Designing a minibinder against a Pogseptimavirus calcineurin-like phosphoesterase domain

How does a small helical protein grip a surface where oily and charged groups sit side by side? This site, on a calcineurin-like phosphoesterase domain-containing protein from Pogseptimavirus, mixes aromatic rings and aliphatic side chains with hydroxyls, lysines and acids. A binder has to cover nonpolar surface without stranding polar groups away from water.

The target sequence: MRLTFNAKLDPNVTYWVTSDLHFGHKNILNFCPETRPQASVEEMDEHLINHWNSLVKENDVIFHLGDFSFYGAEKTKNIIDRLNGKIVWVRGNHDKSLDSVLQRSGDHMHEYVECRLDGTKLCLMHFPLAEWNQKHRGAIMLHGHQHGSGPGYPGRIADVGYDAWGSILTLRSVVAYIKADNPFTQEEPRDRG

The starting binder, 89 residues long: MRDIEEIEALALRQFIEGGAPPEDAAQFQRFIAEFRDGPNSRRKFRRYIRYAARDNDDARYAQGLIDLFAELLLLIREERDRDRRRRRR

Modelled complex:
């Protein structure tokens, strides 16, 4: 699904966010055993599909912030075809086969997404950013890549990867949590326009 | 905006009406207390997510509890900020 830059998200739609599902990545079972306790990569893949479909409905929208699959294009497409909902794709650093799938289907791969949820500006990218648009106005930075092992960054920034939480989450839950954990303190007004 | 006690009561009522065991209600209140009385952290929220999803065959129900808890955390924070502003006057 293609998202218009700075789109206002529909308040009547349920939005989900995740990242770094790593379908087909055998070694992730060793790197993230707490969130990947399955005995094989095939069992992990089926668990992830069932988890996604138990939450995400056909009319829901889900943001995936990169590193979706380590399979070739054909198997990656077969996995996508099993998943509920409309997917907004953000490029990670291991998405070559996913790129091929999206190019063939005419679906869009985003490098970076800006949108608004209930008036809150969101900036979504695979990598954590030190600076992002409207940071000084309380805009939220959502990223993946680090599998919950990052150093913890100051401000309204969070890893939304599957391994950071052990679950796919609603975008509203993530936003509410970040605002609670990092309340917007008044910064000095910028005098430049 | 509803006050914090009303939101806590609503959250607890939805938790019980969803068929949660009484020990889960007590644990939910303990998570709220940890947040109210100390700094928020990703670790506290992650613990609640794992707890809400544990042994629950109804993933939508578990996500409903996560959503409700996140809303409550935000309301607690906003009330603290409002009190801080009042004391400065």
């Amino acid at each position: 699904m293609r998202l218009t830059f700075n789109a206002k998200l529909d308040p009547n739609v349920t939005y989900w966010v995740t990242s770094d599902l790593h379908f087909g990545h055998k070694n992730i079972l060793n790197f993230c055993p707490e969130t990947r306790p399955q005995a094989s990569v095939e069992e992990m893949d089926e668990h992830l599909i069932n988890h996604w479909n138990s939450l995400v409905k056909e009319n829901d929208v889900i943001f995936h912030l990169g590193d979706f699959s380590f399979y070739g294009a054909e198997k990656t497409k077969n996995i996508i075809d099993r998943l509920n909902g409309k997917i907004v794709w953000v490029r990670g650093n291991h998405d070559k086969s996913l790129d091929s799938v999206l190019q063939r289907s005419g679906d869009h791969m985003h490098e970076y997404v800006e949108c608004r949820l209930d008036g809150t500006k969101l900036c979504l990218m695979h990598f954590p950013l030190a600076e992002w648009n409207q940071k000084h106005r309380g805009a939220i930075m959502l990223h993946g890549h680090q599998h919950g092992s990052g150093p913890g960054y100051p401000g309204r920034i969070a890893d939304v990867g599957y391994d950071a939480w052990g679950s796919i989450l609603t975008l509203r839950s993530v936003v509410a949590y970040i605002k609670a954990d990092n309340p917007f303190t008044q910064e000095e007004p910028r005098d430049r326009g | 905006m509803r006050d914090i006690e009303e939101i806590e009561a609503l959250a607890l009522r939805q938790f019980i009406e969803g068929g949660a065991p009484p020990e889960d209600a007590a644990q939910f209140q303990r998570f709220i207390a940890e947040f109210r009385d100390g700094p928020n952290s990703r670790r506290k929220f992650r613990r609640y997510i794992r707890y809400a999803a544990r042994d629950n065959d109804d993933a939508r129900y578990a996500q409903g509890l996560i959503d409700l808890f996140a809303e409550l955390l935000l309301l607690i924070r906003e009330e603290r900020d409002r009190d801080r502003r009042r004391r400065r006057r």

Every structure and binding outcome here comes from computation, not experiment. The binder faces the target mainly with helices 3 and 4. Each design adds mutations to the parent sequence, meaning the best binder so far.

1. The I16R, S41A, I49V variant is predicted to outperform the parent sequence. In helix 3, A41 trades serine's backbone hydrogen bond to target Y177 for contact with target A180 and D181, while the smaller V49 still meets target W165 and L169. Position 16, in helix 1, has no lasting contact either way. Elsewhere, binder R46 gains a hydrogen bond to the target's A164 backbone, R42 loses its contacts with target W165 and Y177, and D67 loses its bond to target S173. The credit cannot be divided, and all three mutations carry forward.

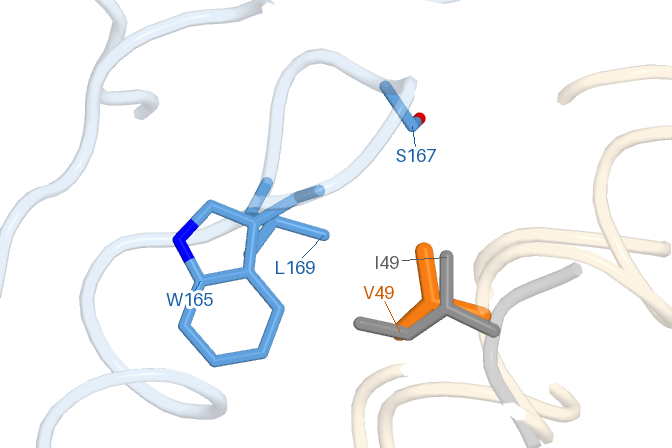
I49V beside target W165, S167 and L169, with the old side chain in gray, the new one in orange and target residues in blue. These views use one predicted model apiece and draw its polar contacts as dashes; the description keeps to bonds found in a majority of the models.

2. With A41S, L74V and D81L, predicted affinity is greatly diminished, and the parent sequence stays. The variant has no reliable placement on the target. In the parent, helix 4's L74 lies against target A176, K179 and A180, a patch the shorter valine may not reach. A41S also undoes part of the previous change, while D81 has no steady contact to lose.

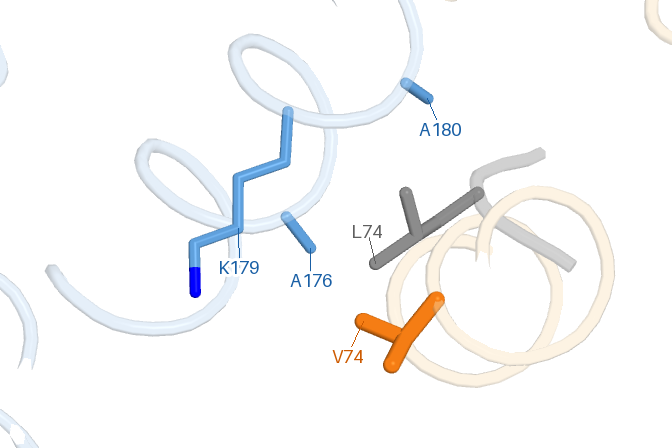
L74V with target A176, K179 and A180.

3. Given M1F, F45Y and D67H, affinity will probably fall sharply, so these mutations are dropped. No dependable complex emerges. The parent's F45, in helix 3, rests against target W165 and Y177, where an added hydroxyl might lack room. D67, in helix 4, hydrogen-bonds to target T170, a geometry histidine may not reproduce. M1 has no stable contact.

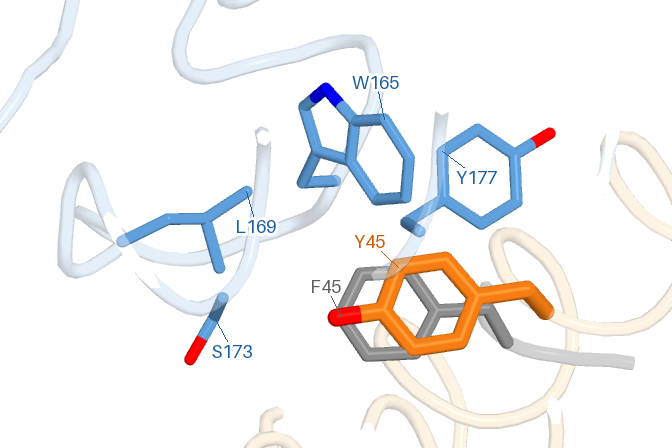
F45Y with target W165, L169, S173 and Y177.

4. Against the parent sequence, F45M, L74Y and R77L greatly lower predicted affinity and are set aside. The binding mode becomes uncertain. Methionine removes the ring facing target W165 and Y177, tyrosine brings bulk to the patch around target A176, and leucine cannot make the hydrogen bond from helix 4's R77 to the target's A180 backbone. Any of these could contribute.

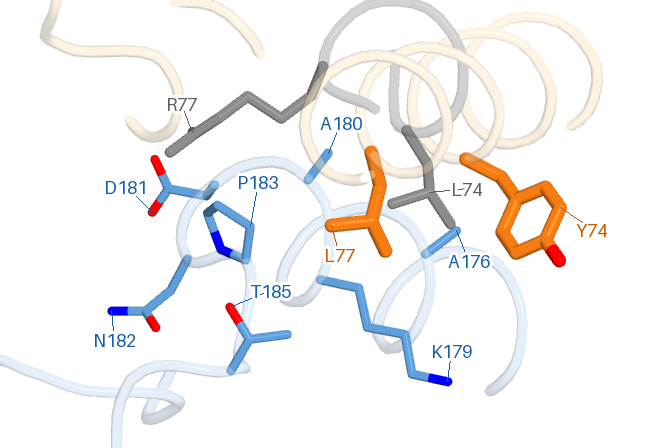
R77L and L74Y with target A176, K179, A180 and nearby residues.

5. The A41G, E78D variant's modelled binding falls far short of the parent sequence, which is kept. Its position on the target is unresolved. Glycine removes the methyl group that meets target A180 and D181, and E78, in helix 4, has no regular target partner. Both new residues favor helices less than those they replace, which may add to the cost.

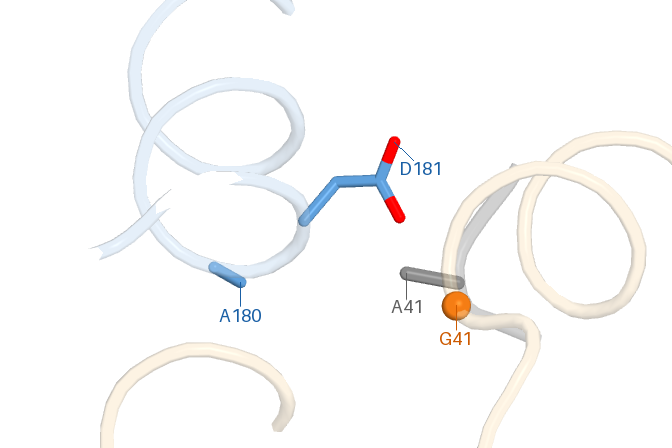
A41G with target A180 and D181.

6. For R50Y and A70G, expected affinity is much reduced, and neither mutation is kept. The model cannot settle on a complex. Tyrosine cannot form the salt bridge between helix 3's R50 and target E34. Glycine takes away A70's methyl contact with target S173 and could loosen helix 4.

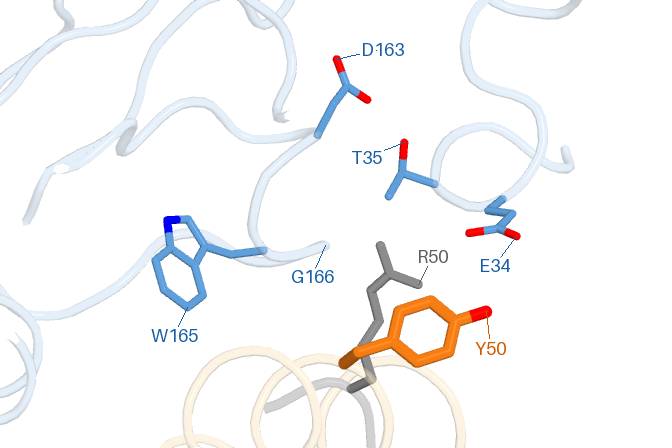
R50Y with target E34, T35, D163, W165 and G166.

7. With Q63F and E78Q, affinity is likely to drop steeply, leaving the parent sequence in place. No trustworthy docking is found. Q63, in helix 4, sits against target W16 and T170, and a rigid ring may fit there less well than a flexible amide. It is the likelier suspect because E78 has no steady contact, though the two are not separated.

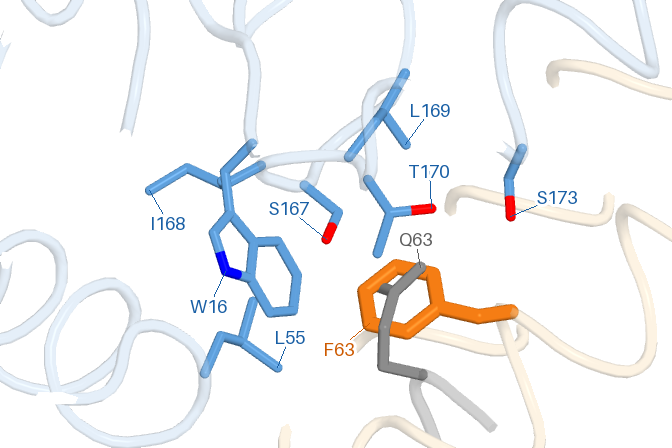
Q63F with target W16, L55, T170 and nearby residues.

8. Relative to the parent sequence, A53T and L73F cut predicted affinity heavily and are discarded. Again the placement is unreliable. In the parent, helix 3's A53 only grazes target S167, and helix 4's L73 only brushes target A180. Such faint contacts do not explain the loss, although larger side chains could disturb the binder's own packing.

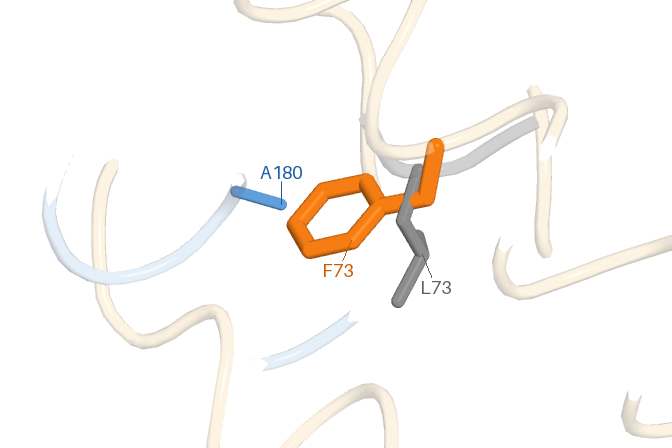
L73F with target A180.

9. The R50Q, A53G, R77L variant is predicted to bind far less well than the parent sequence, which stands. It finds no convincing orientation. The mutations remove R50's charge opposite target E34, A53's light touch on target S167 and R77's hydrogen bond to the target's A180 backbone. R77L has now appeared in two poor designs, but never alone.

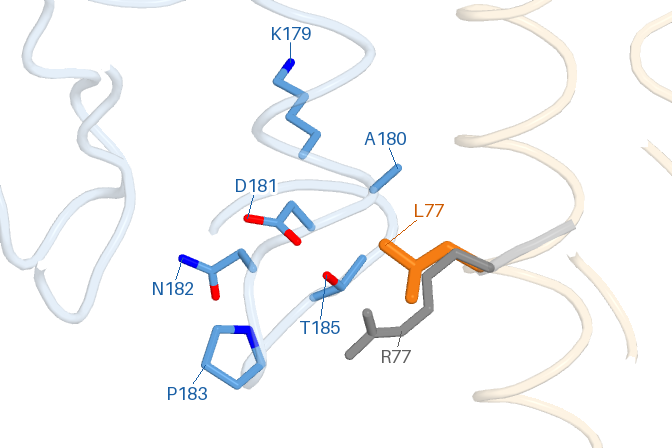
R77L, with the variant laid onto the parent's pose, near target K179, A180, D181 and P183.

10. With R46K and R77A, predicted affinity is improved, and this becomes the parent sequence. K46, in helix 3, still lies against target W165, and A77 against target A180, but both arginines' hydrogen bonds to the target backbone are gone. Meanwhile binder F45 gains contact with target L169, and Q63 with target L55. Smaller side chains may let the helices settle more snugly. R77's hydrogen bond is evidently dispensable here, so its loss is a weak explanation for the R77L results.

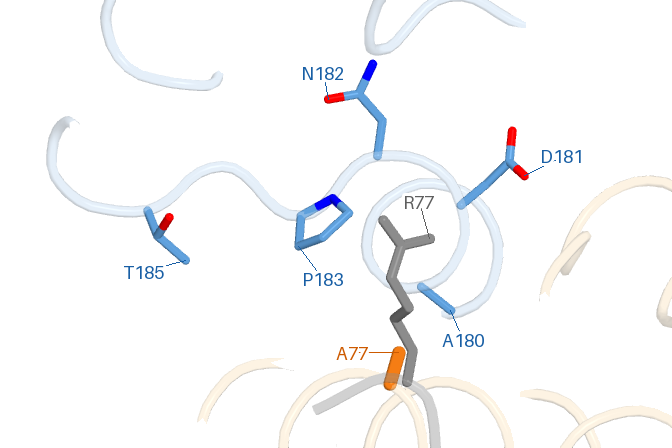
R77A with target A180, D181, N182, P183 and T185.

11. Given N40Y, F45G and R60Q, affinity will probably decrease severely, so the parent sequence remains. No credible complex is modelled. Glycine strips away the ring that spans target W165, L169, S173 and Y177, the most obvious likely cost. Loop residue N40 only skims target D181. R60Q, in helix 4, removes a positive charge near target K57, but any benefit is hidden in this combination.

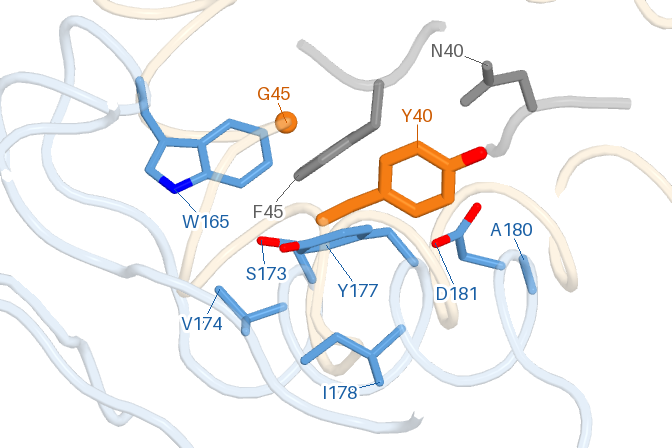
F45G and N40Y, with the variant laid onto the parent's pose, near target W165, S173, Y177 and D181.

12. Compared with the parent sequence, A41N, A70Q and L74K sharply reduce modelled affinity and go no further. The binder's position is left in doubt. Polar side chains replace nonpolar ones at each site: A41 by target A180 and D181, A70 by target S173, and L74 by target A176, K179 and A180. Crowding and the cost of shedding water are plausible causes, and the new lysine may also repel target K179.

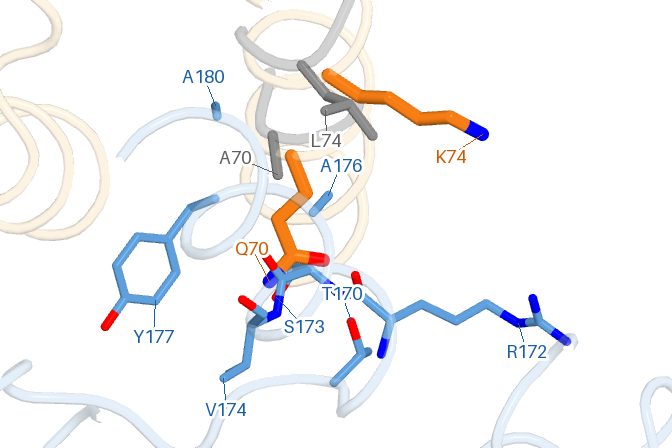
L74K and A70Q, with the variant laid onto the parent's pose, near target R172, S173, A176 and A180.

13. The R50V, I66V, R85Y variant is expected to underperform the parent sequence by a wide margin, and is dropped. It has no well-defined bound position. In this parent, R50 only brushes target E34 and the region around W165. In helix 4, I66 grazes target L169 and S173, and R85 grazes target T185. These marginal contacts leave the result unexplained.

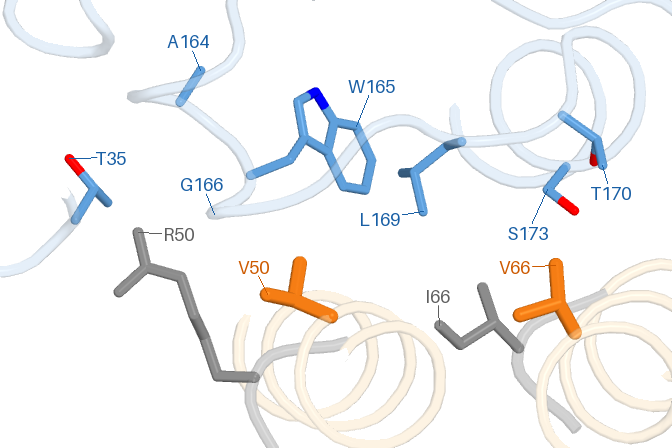
R50V and I66V with target T35, W165, L169, S173 and nearby residues.

14. For A41G and R88E, predicted affinity is far lower, and the parent sequence is retained. G41 keeps the backbone hydrogen bond to target D181 but loses alanine's packing against target A180 and D181. Binder F45 also slips off target L169, and D67 loses its packing against target T170. Position 88, in the tail, has no steady contact before or after. With both A41G designs faring badly, the missing methyl is the likelier cause.

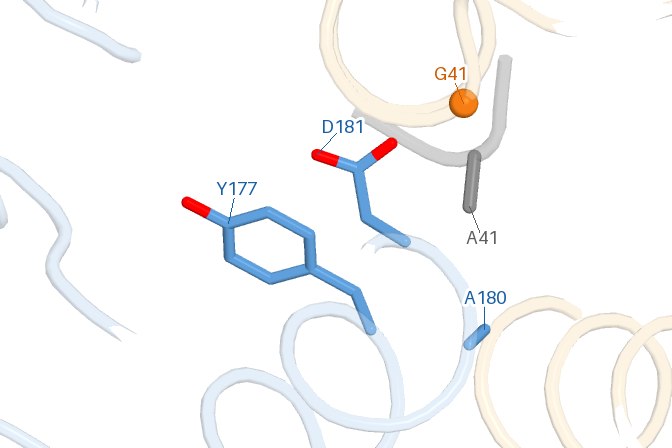
A41G with target Y177, A180 and D181.

15. With R42H and D81V, affinity will probably increase, and both mutations are kept. In this parent, helix 3's R42 forms a salt bridge with target D181 and a hydrogen bond to the target's I157 backbone. Histidine gives these up, but adds contact with target W165 and a hydrogen bond to target Y177, while keeping the packing against Y177 and the backbone bond to D181. In helix 4, D81 only skims target T185, whereas V81 nestles against target P183 and T185. Either closer fit could account for the gain.

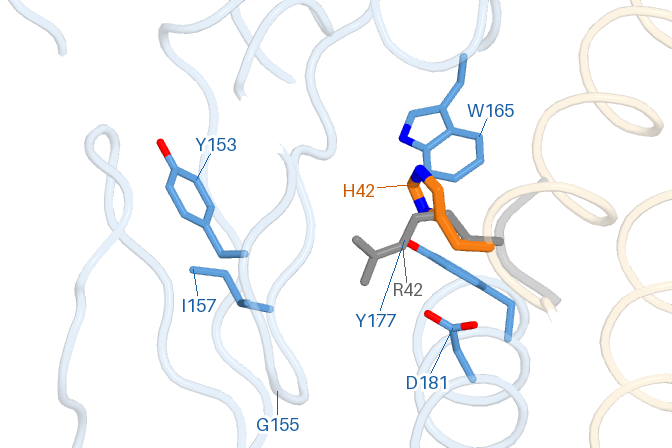
R42H with target Y153, G155, I157, W165, Y177 and D181.

Design 15 is the best overall, with a confidently modelled interface and far better predicted binding than the start. It carries I16R, S41A, R42H, R46K, I49V, R77A and D81V.

The final sequence: MRDIEEIEALALRQFREGGAPPEDAAQFQRFIAEFRDGPNAHRKFKRYVRYAARDNDDARYAQGLIDLFAELLLLIAEERVRDRRRRRR

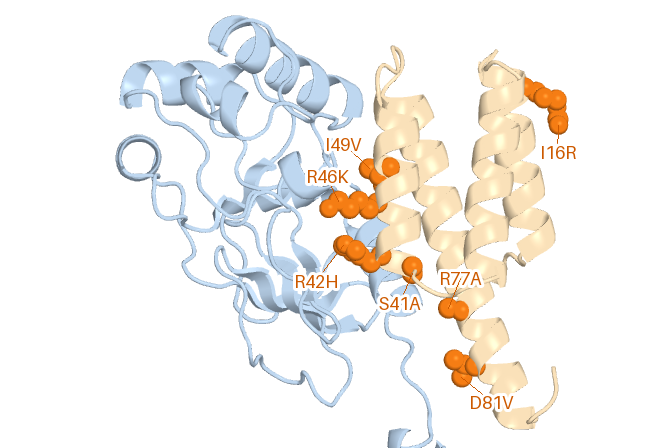
The final complex, with the target in pale blue, the binder in pale orange and side chains that differ from the start as orange spheres.

So what does this target want? The predictions favor close, largely nonpolar packing, even at the expense of arginine hydrogen bonds and salt bridges. On binder helix 3, that means phenylalanine at 45 and a modest aliphatic residue at 49 over target W165 and L169, with histidine at 42 beside target Y177 and lysine at 46 along W165. Position 41 suits alanine, against target A180 and D181.

On helix 4, they favor glutamine at 63 by target W16 and L55, and aspartate at 67 to hydrogen-bond with target T170. A nonpolar strip follows: alanine at 70 by target S173, leucine at 74 by target A176, alanine at 77 by target A180, and valine at 81 by target P183 and T185.

The predictions disfavor designs that put glycine in these helices, replace F45, L74 or R50, or add bulk at 63 or 70. Because every mutation comes with others, these are preferences among combinations, and the contribution of any single residue remains an inference.